# A nanobody against a DUF5071 protein, side chain by side chain

An arginine on one of the target's helices was the landmark of this site, because the starting nanobody met it with the backbone of its CDR3 loop. The target was a DUF5071 domain-containing protein from Paenibacillaceae. None of these binders was made or assayed, and every structure and outcome was computed.

Target: MSDLHTLLPRDKHDFERVNDLKNIDQLDLIKLIPELLEWLQDINWPIAIEISKLLLTVPQETIPYIRNVIAGEDDIWKEWCLRYFVMELPTELIQSLQEDIERIAYRPTKGEELEEVNITAQELLK

Starting nanobody: QVQLQESGGGLVQPGGSLRLSCAASGFTGRIIFEYWVRQAPEKGLEWVSTINAKDGEIYYKDSVKGRFTVSRDNAKNTLYLQMNSLKPEDAAQYYCATVVLGRGVTEYRGQGTQVTVSS

In silico complex, binder last:
Amino acid sequence: MSDLHTLLPRDKHDFERVNDLKNIDQLDLIKLIPELLEWLQDINWPIAIEISKLLLTVPQETIPYIRNVIAGEDDIWKEWCLRYFVMELPTELIQSLQEDIERIAYRPTKGEELEEVNITAQELLK
Amino acid sequence: QVQLQESGGGLVQPGGSLRLSCAASGFTGRIIFEYWVRQAPEKGLEWVSTINAKDGEIYYKDSVKGRFTVSRDNAKNTLYLQMNSLKPEDAAQYYCATVVLGRGVTEYRGQGTQVTVSS
Repeated sequence: MSDLHTLLPRDKHDFERVNDLKNIDQLDLIKLIPELLEWLQDINWPIAIEISKLLLTVPQETIPYIRNVIAGEDDIWKEWCLRYFVMELPTELIQSLQEDIERIAYRPTKGEELEEVNITAQELLK
Repeated sequence: QVQLQESGGGLVQPGGSLRLSCAASGFTGRIIFEYWVRQAPEKGLEWVSTINAKDGEIYYKDSVKGRFTVSRDNAKNTLYLQMNSLKPEDAAQYYCATVVLGRGVTEYRGQGTQVTVSS
């Protein structure tokens, strides 16, 4: 319990570790959110879906880190955070990101436009 | 509606072979990747193999490398798992899964097909 990093997936197919994370205390899971969210940078792995489901069990606590991704420069990461996580949120929690989503949808950066993050944000607003 | 139908399971002796099929229909988005998982009684899901739709790369769990082969027939929209040199520890319910990009990322999983290995 004291070294939570040993609970992180060892590789992109580590269903065992992701499944074990479902059983830990939520306070410990919340401490791992930043590291778990990094797995959504590369979406071509089966564990990315399982990690997004895990993050959806602590959705309010994950939202501040989503804002940090949106404020950053990795536009691919933004796209998959929107697709894997934000699109699956309850409507009231999507509304807490409303200003960020509207900015991407209508005033995207060039990188966000290139990666079609603005299109994804527009779908969220419909 | 997306439907995945596994078939090809059955009873086989140790050392035997089976070929599982996963026929897909009804999806409206783009497949990102497909994979096989299995579940033995009272155990969690165990990853077996993944095929990445973008580049066609195939990954295997170490314990099945050299014995299992994934292939795809795009014309039939069917994923295959050829299982050779089957061992008792391979006995499980085998599921195929397809991950599709539409509005969001959606996983579809079939109902599974049973593989039994007994002497």

Numbering runs sequentially along each chain and follows no antibody scheme. The target's arginine, Arg83, lay among Trp80, Tyr84 and Met87. Elsewhere, CDR1 covered the target loop from Ile43 to Pro46, while CDR2 and the framework reached the target's His13 and Phe15. A script chose the mutations, applying each round's to the running best.

## The CDR3 stem and its neighbours

Round 1 introduced K54Y+V105I. The binder's Lys54 had no lasting partner, and Val105 rested on the target's Ile49 and Tyr84. Against the target, the pair made for a worse predicted binder and was dropped. The variant could not be placed reliably, leaving no contacts to tell which mutation was responsible.

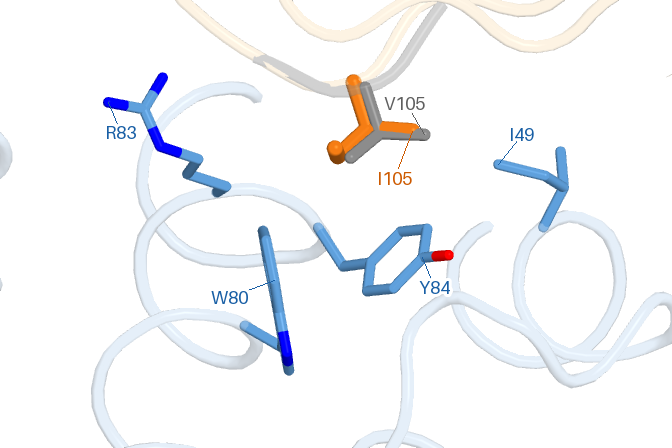
V105I near target Ile49, Trp80, Arg83 and Tyr84, with the old side chain gray, the new one orange and the target's residues blue. In every panel, a dashed line is a polar contact in that particular model; only those that persist from model to model count as bonds in the text.

Round 2 brought N52L+T106R. In CDR2, Asn52 grazed the target's Asn44, while Thr106 in CDR3 made no consistent contact. Upon these mutations, the complex was predicted to form more readily, and the variant became the running best. Leu52 still only grazed Asn44, but Arg106 formed a salt bridge with the target's Glu88. A long cationic side chain reaching a carboxylate beyond threonine's range was a plausible reason, although neither mutation was tried alone.

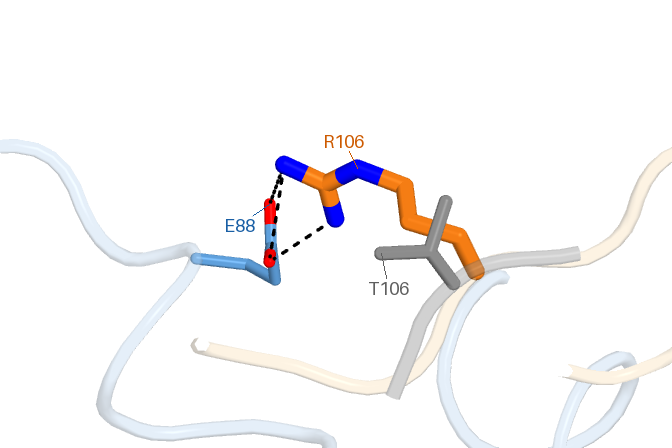
T106R with the target's Glu88.

Round 3 tried V99W, at a CDR3 valine that just brushed the target's Ile49. If this mutation was applied, the prediction ran, binding would go down sharply, so valine stayed. No dependable arrangement of the complex emerged. The indole may have been too bulky for the base of the loop, since a light contact need not mean spare room.

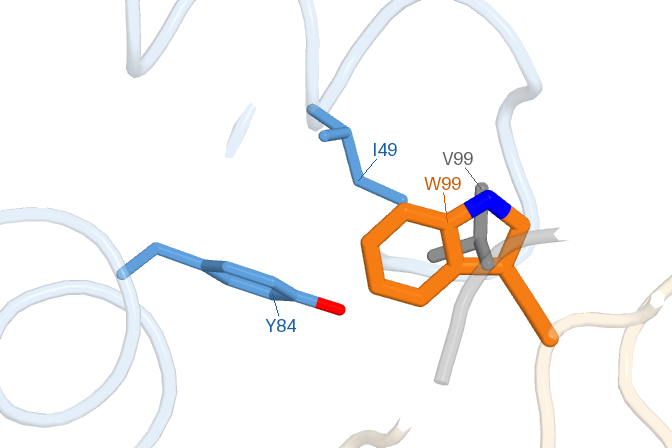
V99W beside the target's Ile49 and Tyr84.

Round 4 was E107Q. The binder's Glu107 lay against target Ile49 and formed a salt bridge with target Lys53, but also sat near the like charge of target Glu50. Predicted affinity after E107Q stood above that of the running best, and the mutation was kept. Gln107 retained Ile49 and hydrogen-bonded to Glu50. Trading repulsion for a hydrogen bond apparently outweighed losing both the salt bridge and a contact between binder Leu101 and target Arg83.

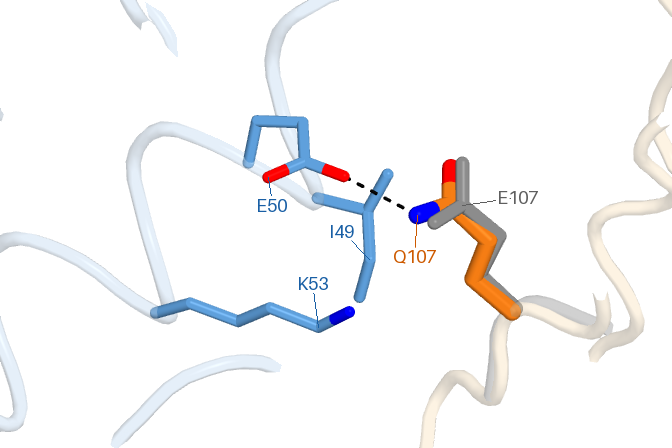
E107Q among the target's Ile49, Glu50 and Lys53.

## Around the target's Pro46 and Met87

Round 5 combined F33Y+V105P. The binder's Phe33 lay on target Pro46, and Val105 on target Ile49 and Tyr84. With this pair, the binder's modelled hold loosened greatly, and both were discarded. There was no trustworthy structure to inspect. A buried hydroxyl could have been costly, as could proline's constraint on the CDR3 backbone.

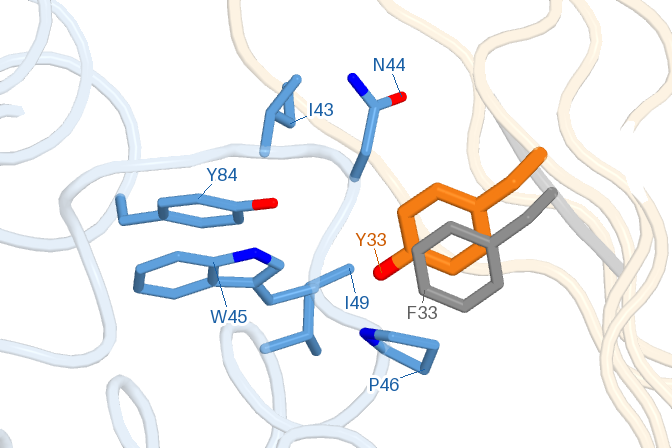
F33Y by the target loop from Ile43 to Pro46, with Ile49 and Tyr84.

Round 6 made T50L+R103L. The binder's Thr50 was then hydrogen-bonded to target His13. Arg103 bonded through its backbone to target Arg83, leaned on Met87 and hydrogen-bonded to the backbone of Glu123. In terms of predicted binding, the pair was an improvement over the running best and was carried forward.

Leu50 settled against the target's Phe15 and Pro46, while Leu103 kept the backbone bond and lay against Glu123. Binder Tyr35 lost Phe15, and binder Gln107 lost Ile49 and Glu50. Leucine suits the nonpolar faces of phenylalanine and proline, which may have paid for those losses, but the two mutations were not separated.

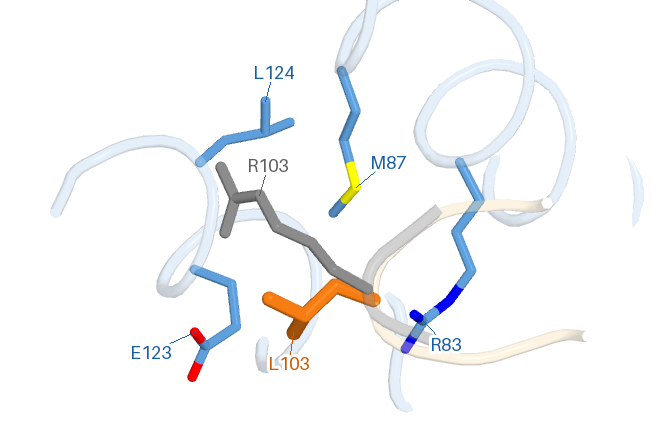
R103L with the target's Arg83, Met87, Glu123 and Leu124.

Round 7 paired L52K+G104R. The binder's Leu52 skimmed target Lys12, Asn44 and Pro46, and Gly104 skimmed target Arg83 and Met87. Against the target, these made for a far worse binder in the prediction, and were dropped. No credible complex resulted. Each mutation put a positive charge near one on the target, so either might have been repelled.

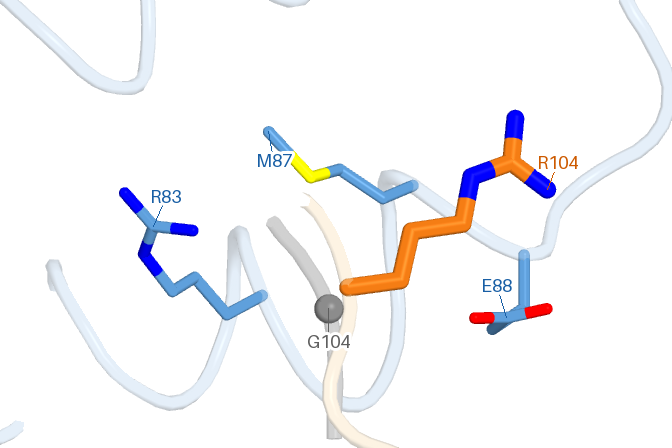
G104R near the target's Arg83, Met87 and Glu88.

Round 8 took G104R alone, replacing the same glycine at the edge of target Arg83 and Met87. Upon G104R, the modelled complex formed about as readily, and the running best stayed as it was. Arg104 lay on Met87, and the binder's Val99, Leu101 and Leu103 gained contacts with target Ile49, Arg83 and Met87, respectively. Leu103 lost its backbone bond to Arg83, perhaps cancelling those gains. This pointed to L52K, alone or in combination, as the trouble in round 7.

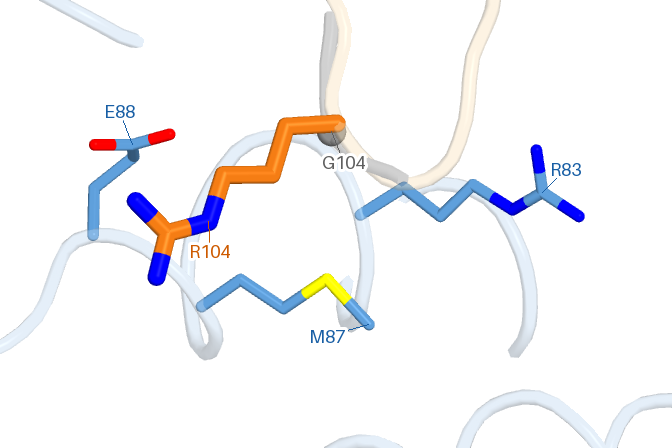
G104R with target Arg83, Met87 and Glu88 drawn.

## The target's loops and Trp80

Round 9 introduced Y59L+L101I. The binder's Tyr59 lay along target Lys12 and His13, hydrogen-bonding to the lysine, while Leu101 touched target Ile43 and Trp80. If both were applied, binding was expected to fall steeply, and neither was kept. Leu59 held only His13, whereas Ile101 retained both partners and added Arg83. Losing the tyrosine's reach and hydrogen bond seemed the likelier cause, though isoleucine's branching could also have strained CDR3.

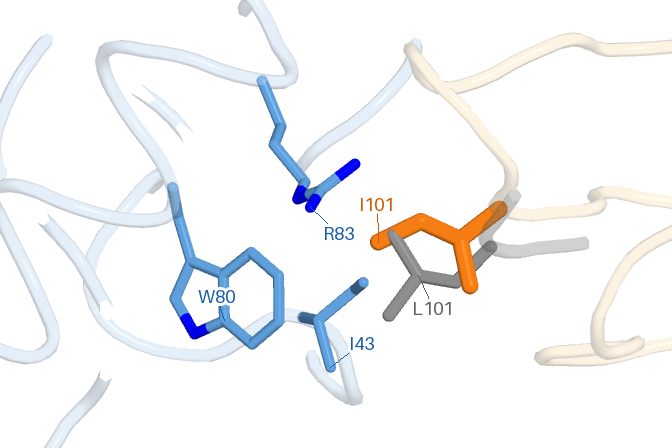
L101I among the target's Ile43, Trp80 and Arg83.

Round 10 tested F33R, replacing the CDR1 ring that covered target Pro46. Computed affinity after F33R stood far below that of the running best, so phenylalanine remained. The variant found no convincing position on the target. Proline's ring pairs well with an aromatic face, and arginine probably brought a charge that was costly to bury there.

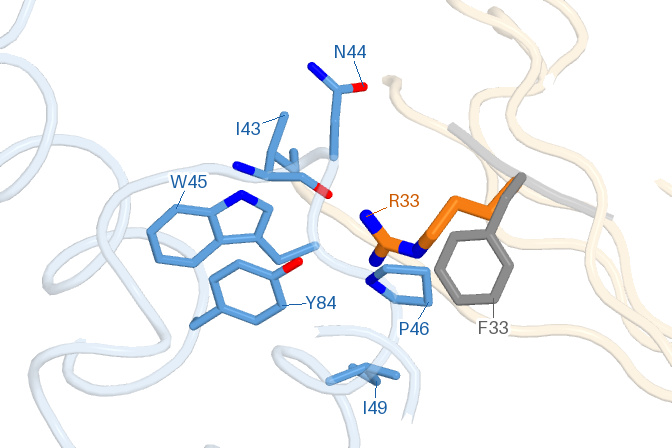
F33R laid onto the earlier design's pose, near target Ile43 to Pro46, Ile49 and Tyr84.

Round 11 applied L101T+G104E. The binder's Leu101 spanned target Ile43 and Trp80, and Gly104 scarcely reached target Arg83 and Met87. With these mutations, the predicted hold loosened severely, and the variant was set aside. Its placement was too uncertain to read. Threonine may have covered the hydrophobic patch poorly, or glutamate may have been unwelcome near target Glu88.

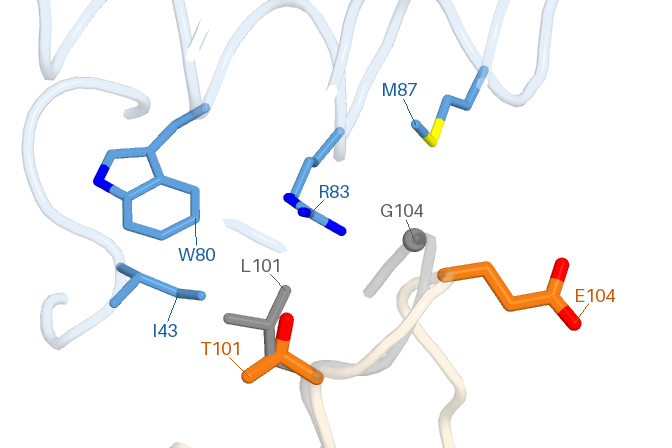
L101T+G104E overlaid on the earlier design's pose, with target Ile43, Trp80, Arg83 and Met87.

## CDR3 along the helices

Round 12 was V99L+L103W. The binder's Val99 lightly touched target Ile49, while Leu103 met target Glu123 and bonded through its backbone to Arg83. In terms of modelled binding, this was a long step backward from the running best, which was retained. Leu99 pressed on Ile49, Trp103 covered target Met87 and Glu123, and binder Gln107 regained its bond to target Glu50. The backbone bond from position 103 was gone, but round 8 had lost that without harm, so the contacts did not explain the fall.

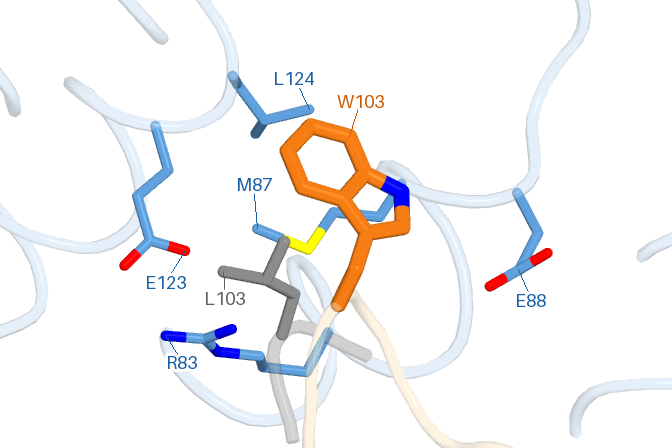
L103W with the target's Arg83, Met87, Glu88, Glu123 and Leu124.

Round 13 brought G102E+V105M. The backbone of binder Gly102 bonded to target Arg83, and Val105 sat on target Ile49 and Tyr84. Against the target, the pair made for an essentially unchanged binder by prediction, and was not adopted. Glu102 hardly reached Arg83, but Met105 made a backbone-to-backbone bond with it and lay against target Ile43 and Tyr84. Binder Leu101 also regained Arg83, and Gln107 its bond to target Glu50. The loop seemed to have exchanged one set of contacts for a comparable one.

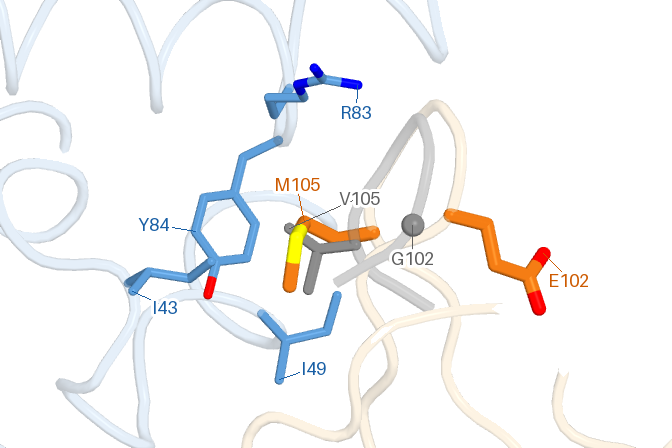
G102E+V105M with the target's Ile43, Ile49, Arg83 and Tyr84.

Round 14 combined V99K+Q107I. The binder's Val99 sat at the fringe of target Ile49, and Gln107 by then hydrogen-bonded to target Lys53. Upon these mutations, the complex was computed to form far less readily, and both were dropped. No reliable binding mode appeared. Lysine may have been misplaced in nonpolar surroundings, and isoleucine's side chain could not have replaced the hydrogen bond.

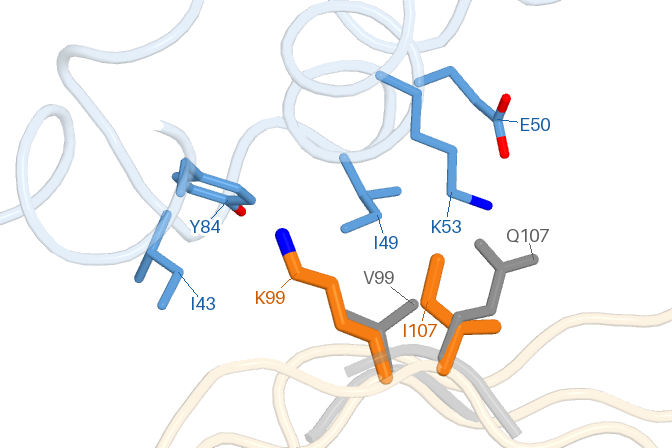
V99K+Q107I superposed on the earlier design's pose, near target Ile49, Glu50 and Lys53.

## The target's Ile43 and the CDR2 flank

Round 15 made Y59N+L101R. The binder's Tyr59 engaged target Lys12 and His13, and Leu101 engaged target Ile43 and Trp80. If this pair was applied, binding was predicted to drop heavily, so the running best stood. Without a well-defined complex, the reasons were conjecture: asparagine lacked tyrosine's reach, and arginine put a charge on a hydrophobic patch beside target Arg83.

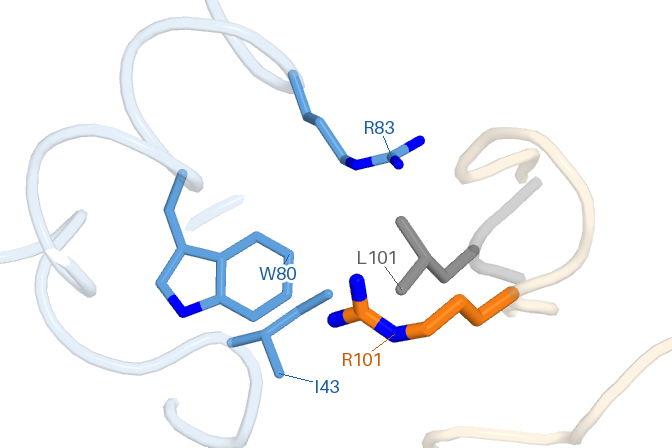
L101R laid onto the earlier design's pose, with target Ile43, Trp80 and Arg83.

Round 16 tried L50V+V105L. The binder's Leu50 covered target Phe15 and Pro46, and Val105 covered target Ile49 and Tyr84. Expected affinity afterwards stood far below that of the running best, and the pair was discarded. The variant had no clear seat on the target. Valine may have been too short at 50. Since the longer methionine had been accommodated at 105, any fault of leucine there more likely lay in shape than in size.

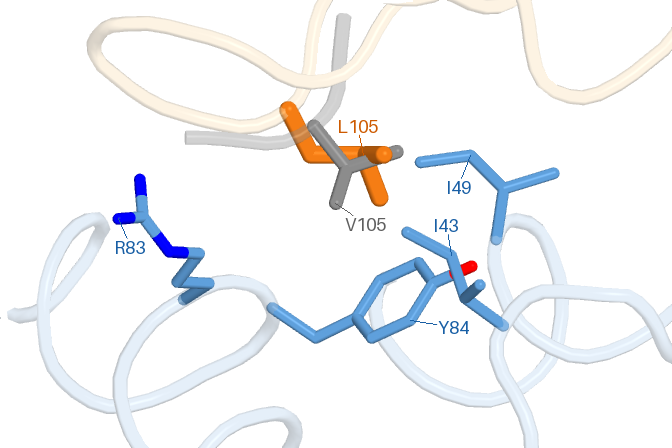
V105L overlaid on the earlier design's pose, with target Ile43, Ile49, Arg83 and Tyr84.

Round 17 introduced I32D+E57N. The binder's Ile32 rested on target Ile43, and Glu57 glanced off target Lys12. With this pair, the computed hold loosened greatly, and neither was kept. The new contacts could not be established. A carboxylate facing Ile43 was a plausible cause, although removing a negative charge near Lys12 might have contributed.

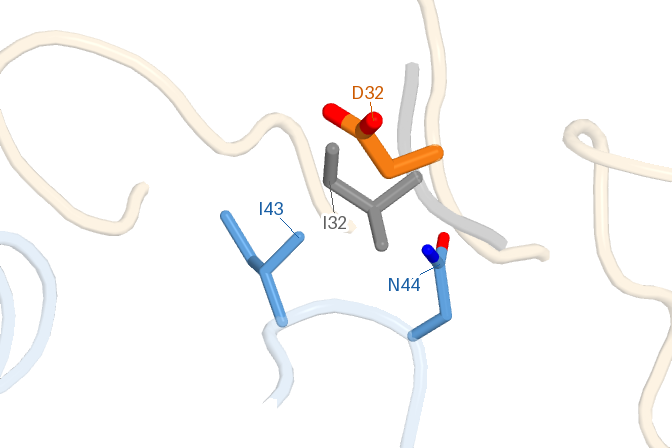
I32D superposed on the earlier design's pose, beside target Ile43 and Asn44.

## The whole interface

The best design was that of round 6, carrying T50L+N52L+R103L+T106R+E107Q. It was predicted to bind far better than the starting nanobody, with moderate confidence in the modelled interface.

Best design: QVQLQESGGGLVQPGGSLRLSCAASGFTGRIIFEYWVRQAPEKGLEWVSLILAKDGEIYYKDSVKGRFTVSRDNAKNTLYLQMNSLKPEDAAQYYCATVVLGLGVRQYRGQGTQVTVSS

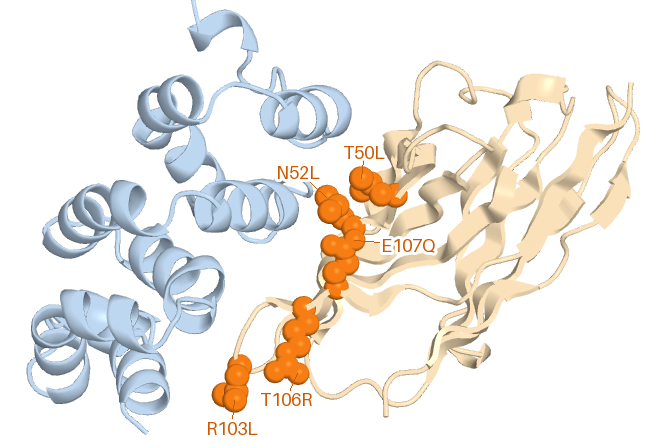
The final complex, with the target pale blue, the binder pale orange and the side chains that differ from the start as orange spheres.

The predictions favored a binder with a hydrophobic centre: Ile32 and Leu101 on the target's Ile43, Leu101 also on Trp80, Phe33 on Pro46, Leu50 across Phe15 and Pro46, and Val105 on Ile49 and Tyr84. Among these, only Phe33 was probed by a lone mutation. The framework, never varied, added Trp47 on target His13 and Phe15, and a salt bridge from Lys61 to target Glu16.

Around that centre, they favored CDR3 backbone bonds to target Arg83, supplied by Gly102 and Leu103, a tyrosine at 59 reaching target Lys12, and a neutral amide over an acid at 107, near target Glu50 and Lys53. Leu52 and Arg106 were favored as a pair, though the salt bridge to target Glu88 was not among the final contacts.

They disfavored tryptophan at binder position 99, arginine at 33 and probably lysine at 52. Variants with polar or charged residues at 32, 99 or 101 also fared badly, always alongside a second mutation. Added contacts were no guarantee of a predicted gain, and nonpolar side chains appeared to need a matching shape as well as a matching chemistry.